Side-chain changes in a minibinder against photosystem reaction center subunit H

The target was photosystem reaction center subunit H from Methanobacterium.

Target sequence: MKVSELMGRKVLDKNAMEIGKVSDVDLMPKEGIIDTITISTGEVWVRNRTFEIKPRDIQQVGDYLILNLEEAEIEGIFEEEEEKAPEKTRLTLTKED

Starting binder sequence: SNAERDQQLLAEFLLMAILIFAEYNIKEAAGDGPISEADARRVATETIRRGVELNADALGLSDAAVERNFGDAATRRIVDDIWRKLQ

The two are predicted to dock like this:
């Protein structure tokens, strides 16, 4: 399976809630490491957002990429990134917790 | 079982990454010139083993899935496929 075959694969959280699609995979070929996988929420959420996960966040790879994370944890990632580094455009379904 | 299917799909994801690593490492070893079959096979084998060592635990692969997908016989088949595609 090539990296291009993973691109656009639908992503679900651990509760089977649709989160978005795989938009990128960052590899470190010199180091031989799978670094991060980027998820885009654009077709699912009101505002298009991206976030990165580590391989340990993957529960299952199949017709879907299923995460060990739930939607609230993902929203927390977006909030943290907005506080630290606004360089990337971030879109989120923001909820007050 | 679904657990065995999930382990196999994770192994296939790791294989995908390893094939990209192997392409990179073989090109780097070849430089501007051709690479011998022996050198390409050695680089591919080393890439597979290092890729498994560095990533299998992070992906949650069991020892059984690693042996099935990346054990010596499986690694030889993967290396054969890499060399064939270089031709």
């Amino acid at each position: 399976m090539k990296v291009s075959e993973l691109m656009g694969r639908k992503v679900l959280d651990k509760n089977a809630m649709e989160i978005g699609k795989v938009s990128d995979v960052d590899l470190m070929p010199k180091e031989g490491i799978i670094d991060t996988i980027t998820i885009s929420t654009g077709e699912v959420w009101v505002r298009n957002r991206t976030f990165e996960i580590k391989p340990r966040d993957i529960q299952q790879v199949g017709d879907y990429l299923i995460l060990n994370l739930e939607e609230a944890e993902i929203e927390g990632i977006f909030e943290e990134e907005e506080e630290k580094a606004p360089e990337k455009t971030r879109l989120t379904l923001t909820k007050e917790d | 079982s679904n657990a065995e299917r999930d382990q196999q799909l994770l192994a296939e994801f790791l294989l995908m990454a390893i094939l990209i690593f192997a392409e990179y490492n073989i090109k780097e070893a070849a430089g501007d010139g051709p690479i011998s079959e022996a050198d390409a096979r050695r680089v591919a084998t080393e890439t597979i083993r290092r890729g498994v060592e560095l990533n299998a635990d992070a992906l949650g692969l069991s020892d059984a899935a690693v042996e099935r997908n990346f054990g010596d016989a499986a690694t030889r088949r993967i290396v054969d496929d890499i060399w064939r595609k270089l031709q």

All structures and binding effects were predicted by computation, and none was measured.

Round 1 changed the binder from I to Y at position 20 and A to D at position 58. I20 had rested on target V3 and L27, and A58 had shared a backbone hydrogen bond with target R56. Of the two designs, the better predicted binder was the variant, which became the incumbent, the basis for further changes. Y20 lay against target L27 and P29, D58 formed a salt bridge with target R56, and binder F13 lost target I37. Either the broader ring or the charge pairing could have helped.

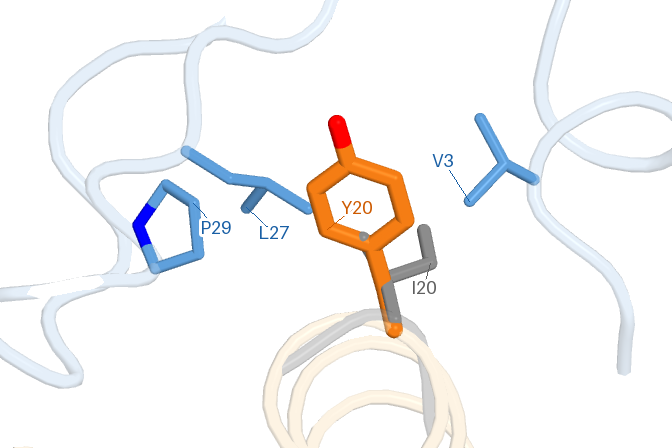
I to Y at position 20 beside target V3, L27 and P29, with the old side chain gray, the new one orange and the target blue. Only one of the repeated predictions is pictured each time, with dashes for its possible hydrogen bonds; the text goes by what most predictions agree on, which may be fewer bonds.

Round 2 introduced F to Y at position 13 and L to F at position 54. F13 had contacted target M1, L6, I34 and I58, and L54 had covered target G32 and I33. With these changes, predicted binding went down, and the incumbent stayed. Y13 kept only target L6, F54 met target E31 and I33, and binder L9 gained target G62. A hydroxyl may have suited the nonpolar patch poorly, although the bulk at 54 could also have mattered.

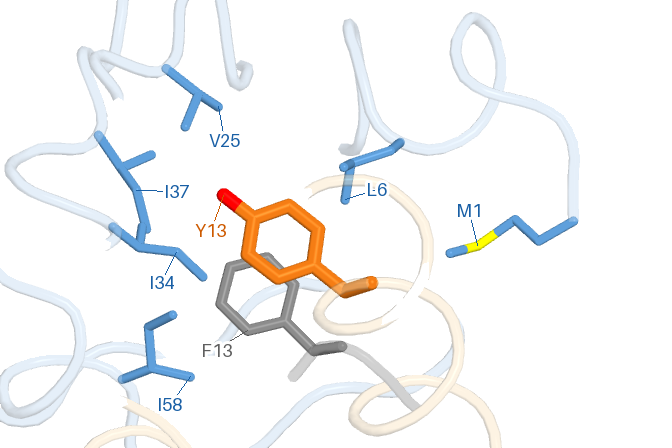
F to Y at position 13 among target M1, L6, I34 and I58.

Round 3 combined D to Y at position 58 with L to V at position 59. D58 had paired with target R56, and L59 had leaned on target P55. In the model, this was a large loss for binding, and the changes were dropped. The variant could not be placed reliably on the target. Removing a charge while shortening its nonpolar neighbor plausibly loosened this part of the second helix.

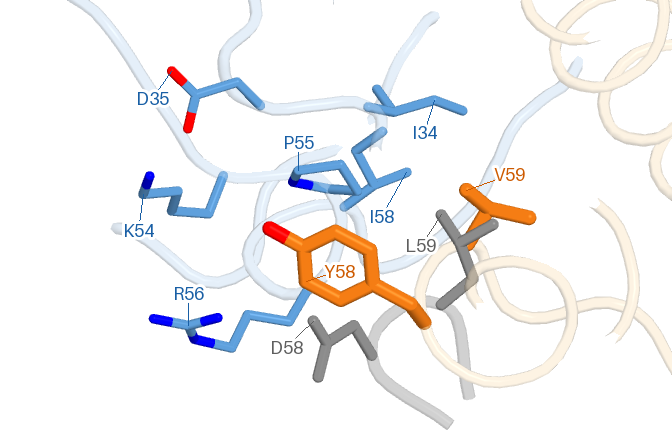
D to Y at position 58 and L to V at position 59 near target P55 and R56.

Round 4 tested F to V at position 13 and M to I at position 16. F13 had reached target M1, L6, I34 and I58, and M16 had lain along target M1, K2 and V3. Computed binding moved downward relative to the incumbent, which was retained. V13 only grazed target M1, and I16 kept just target V3. Both replacements branch near the backbone and probably lacked the reach of the originals.

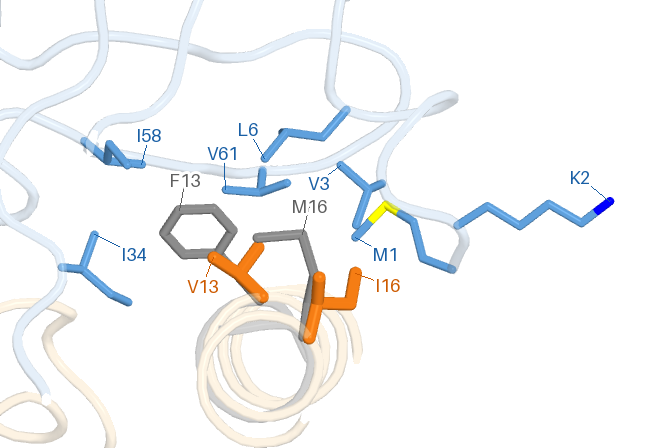
F to V at position 13 and M to I at position 16 near target M1, V3 and L6.

Round 5 paired F to V at position 13 with R to H at position 50. F13 had occupied the same nonpolar patch, and R50 had hydrogen-bonded to the backbone of target E31. The variant was predicted to bind worse than the incumbent and was set aside. V13 touched only target V61, H50 scarcely reached target E31, and binder L9 gained target G62. Valine again appeared too small, though it was never tested alone.

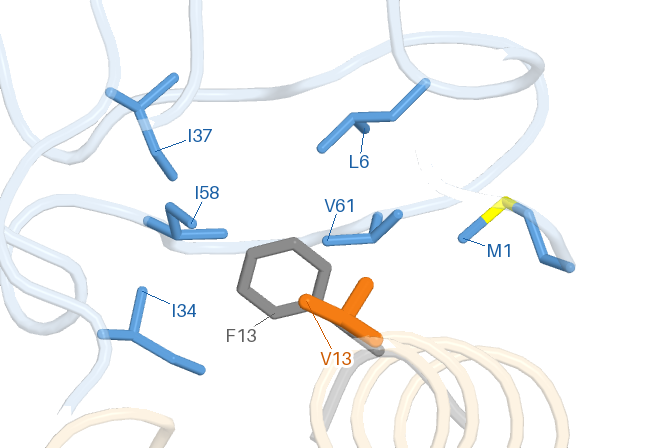
F to V at position 13 among target L6, I34, I58 and V61.

Round 6 changed M to Y at position 16 and L to M at position 59. M16 had contacted target M1, K2 and V3, and L59 target P55. Of the two designs, the incumbent remained the better predicted binder. Y16 retained only target V3, M59 shifted to target I34, and binder F13 gained target I37. A rigid ring may have fitted the target's N-terminus poorly, or leaving P55 may have been costly.

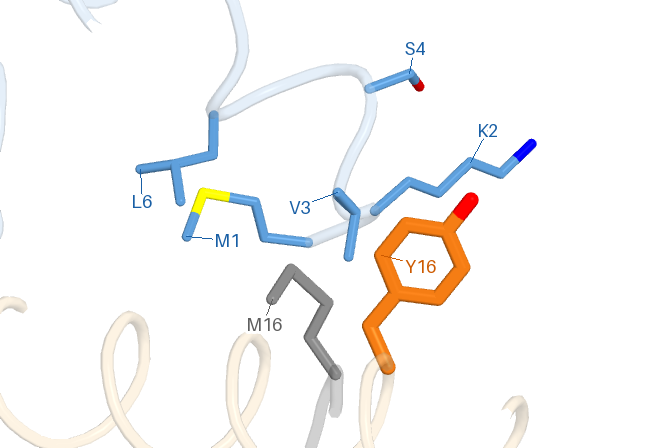
M to Y at position 16 beside target M1, K2 and V3.

Round 7 introduced L to V at position 10 and L to A at position 59. L10 had brushed target I58, Q59 and V61, while L59 had sat against target P55. With both applied, modelled binding fell sharply, and the incumbent stood. No dependable bound arrangement emerged. As in round 3, a shorter residue at 59 accompanied the loss, suggesting that leucine's reach mattered.

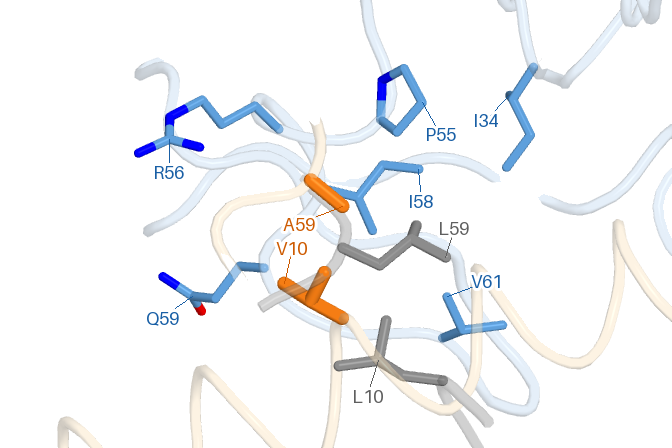
L to A at position 59 and L to V at position 10 near target P55, I58 and V61.

Round 8 tested F to G at position 21 and L to R at position 54. F21 had spanned target L27, M28, P29, G32 and I33, sharing the last two with L54. The prediction was a large loss for binding, so neither change was kept. The binder's placement was uncertain. Glycine removed a broad nonpolar surface and may have destabilized the helix, while arginine brought charge to a largely nonpolar contact.

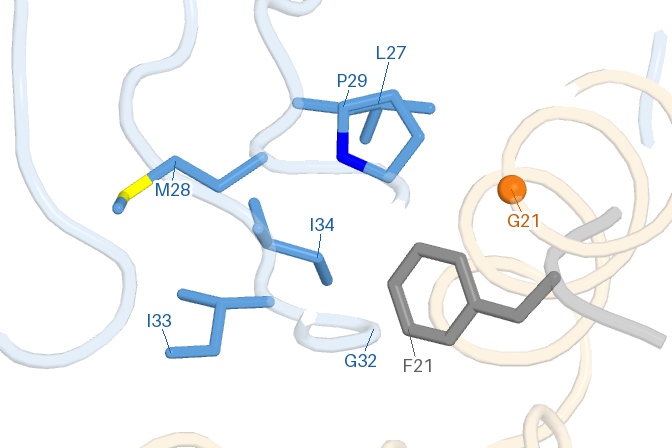
F to G at position 21 beside target L27, P29, G32 and I33.

Round 9 combined D to N at position 6 with M to D at position 16. D6 had hydrogen-bonded to target Q60, and M16 had rested on target M1, K2 and V3. Per the model, binding moved strongly upward, and the variant became the incumbent. N6 hydrogen-bonded to the backbone of target Q59 and V61, and D16 to that of target V3 while still touching K2. Binder F13 gained target V3, and D58 lost packing against target R56 but kept the salt bridge. Either change could have contributed: an amide can both donate and accept hydrogen bonds along a strand, and aspartate suits the free backbone NH groups at the start of a helix, where V3 sat.

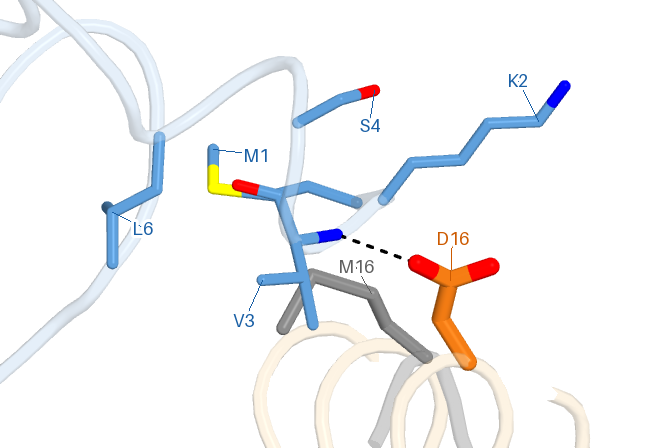
M to D at position 16 beside target K2, V3 and S4.

Round 10 changed L to N at position 10 and D to E at position 58. L10 had touched target V61, and D58 had held target R56 through a salt bridge and a backbone hydrogen bond. The variant was expected to bind worse than the incumbent and was discarded. E58 preserved both links. N10 bonded to the backbone of target Q59 and V61, but binder N6 lost those same bonds, and L9 moved from target V61 to Q60. The new amide seemingly displaced existing bonds at the cost of a nonpolar contact.

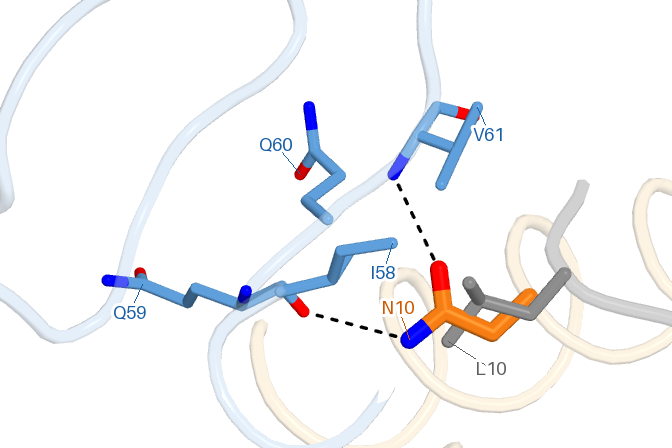
L to N at position 10 beside target Q59, Q60 and V61.

Round 11 introduced F to R at position 13 and F to V at position 21. F13 had contacted target V3, L6 and I34, and F21 target L27, P29, G32 and I33. Of the two designs, the incumbent was by far the better predicted binder and was kept. The variant had no well-defined position on the target. Placing charge in one nonpolar patch while uncovering another was a likely cause.

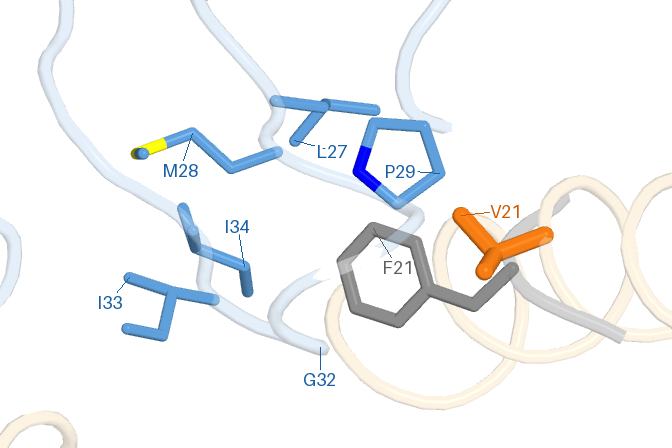
F to V at position 21, overlaid on the incumbent's pose, near target L27, P29 and I33.

Round 12 tested N to Q at position 6 and D to Y at position 58. N6 had bonded to the backbone of target Q59 and V61, and D58 had paired with target R56. With these changes, predicted binding dropped steeply, and the incumbent stayed. Q6 kept the bond to Q59 but not V61. Y58 lay across target K54, P55 and R56 and bonded to the backbone of target D35. These contacts apparently could not replace the lost salt bridge and hydrogen bonds.

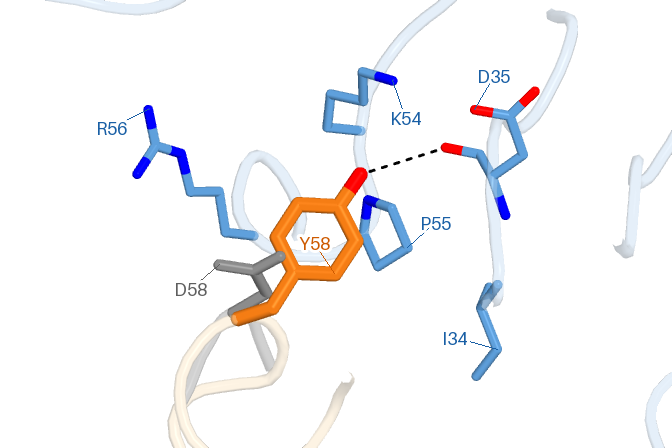
D to Y at position 58 among target D35, K54, P55 and R56.

Round 13 paired R to H at position 50 with N to W at position 55. Both had hydrogen-bonded to the target backbone, R50 at E31 and N55 at G32 and I34. The computed result was a loss for binding, and the pair was dropped. H50 kept its bond, whereas W55 reached target P55 but lost the bond to I34. Binder F13 also lost target I34, L54 lost target I33, and D58 lost its backbone bond to target R56, suggesting that the large ring disturbed its neighbors.

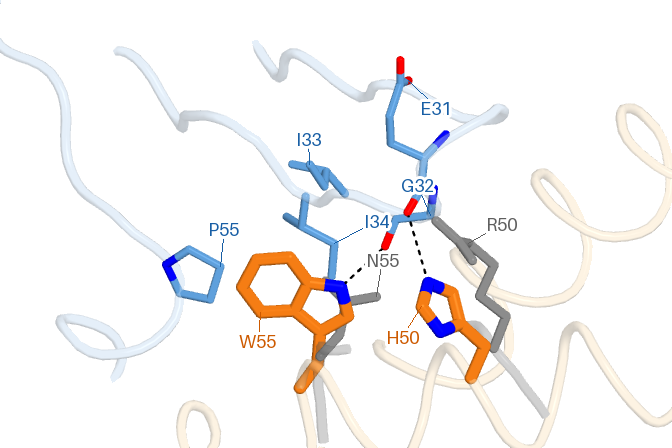
N to W at position 55 and R to H at position 50 near target E31, G32 and I34.

Round 14 changed E to W at position 12 and L to Q at position 14. E12 had only skimmed target M1, and L14 target I34. Modelled binding moved far downward, leaving the incumbent in place. No reliable complex was obtained, and such light contacts did not explain the loss. L14 may instead have supported the binder's own fold.

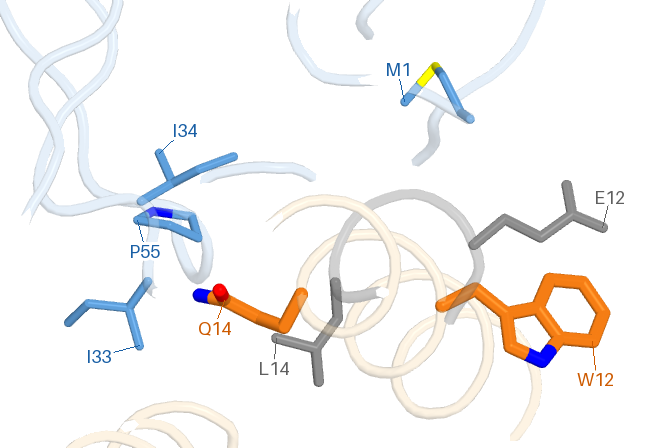
L to Q at position 14 and E to W at position 12 near target M1 and I34.

Round 15 combined F to T at position 21 with Y to E at position 24. F21 had covered target L27, P29, G32 and I33, and Y24 target P29 and K30. Relative to the incumbent, the variant was predicted to bind far worse and was rejected. Its contacts could not be assigned with confidence. Losing both rings probably left the target loop around P29 with little to rest on.

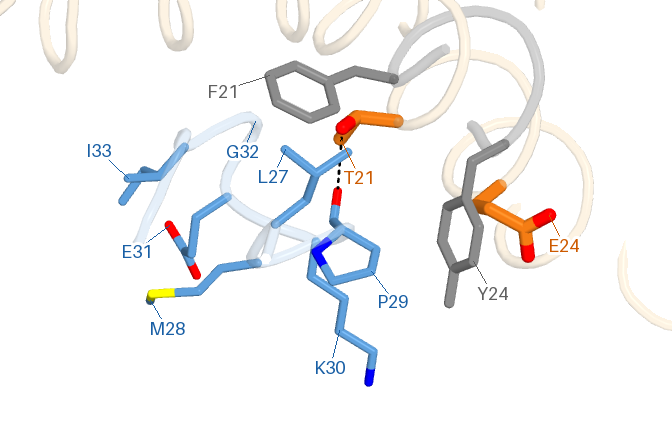
F to T at position 21 and Y to E at position 24 near target L27, P29 and K30.

Round 16 introduced F to L at position 13 and L to A at position 54. F13 had touched target V3, L6 and I34, and L54 target I33. Of the two designs, the better predicted binder was the variant, which became the incumbent. L13 contacted target M1, V3 and L6 and shared a backbone hydrogen bond with M1, while A54 made only glancing contact. Binder N25 and R50 gained bonds to the backbone of target P29 and K30, respectively, and D58 again packed against target R56. The smaller side chains may have let the helices settle closer.

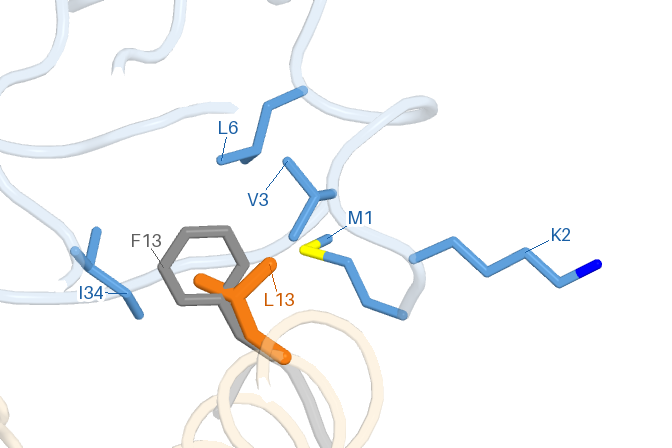
F to L at position 13 among target M1, V3, L6 and I34.

The round 16 variant was the best overall, with a confidently modelled interface and far better predicted binding than the start. It carried N6, L13, D16, Y20, A54 and D58.

Final binder sequence: SNAERNQQLLAELLLDAILYFAEYNIKEAAGDGPISEADARRVATETIRRGVEANADDLGLSDAAVERNFGDAATRRIVDDIWRKLQ

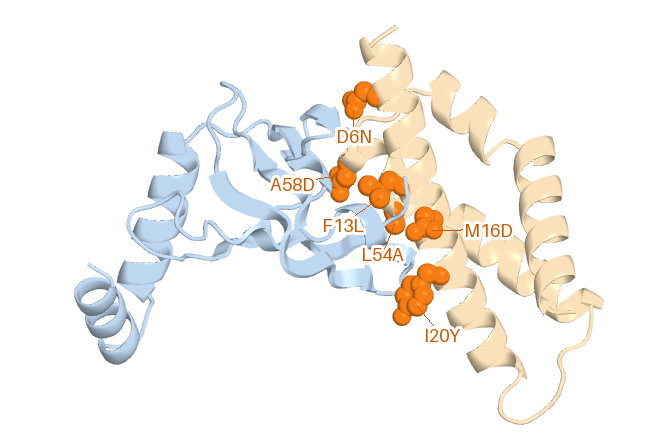
The final complex, with the target pale blue, the binder pale orange and side chains that differ from the start as orange spheres.

Because changes came in pairs, preferences at single positions remained inferences. The predictions favored a nonpolar face on the binder's first helix: leucine at 10 against target V61, leucine at 13 against target M1, V3 and L6, and aromatic rings at 20, 21 and 24 around target P29. Around that face, they favored short polar residues that bonded to the target backbone, namely asparagine at 6 and 55 and aspartate at 16. The second helix also did best with arginine at 50, alanine at 54, leucine at 59 on target P55, and aspartate at 58 beside target R56, although the final model lacked that salt bridge. They disfavored designs that removed the rings at 21 and 24, shortened 59, lengthened 6, placed large rings at 12, 16, 54, 55 or 58, made 10 or 14 polar, or put valine, tyrosine or arginine at 13.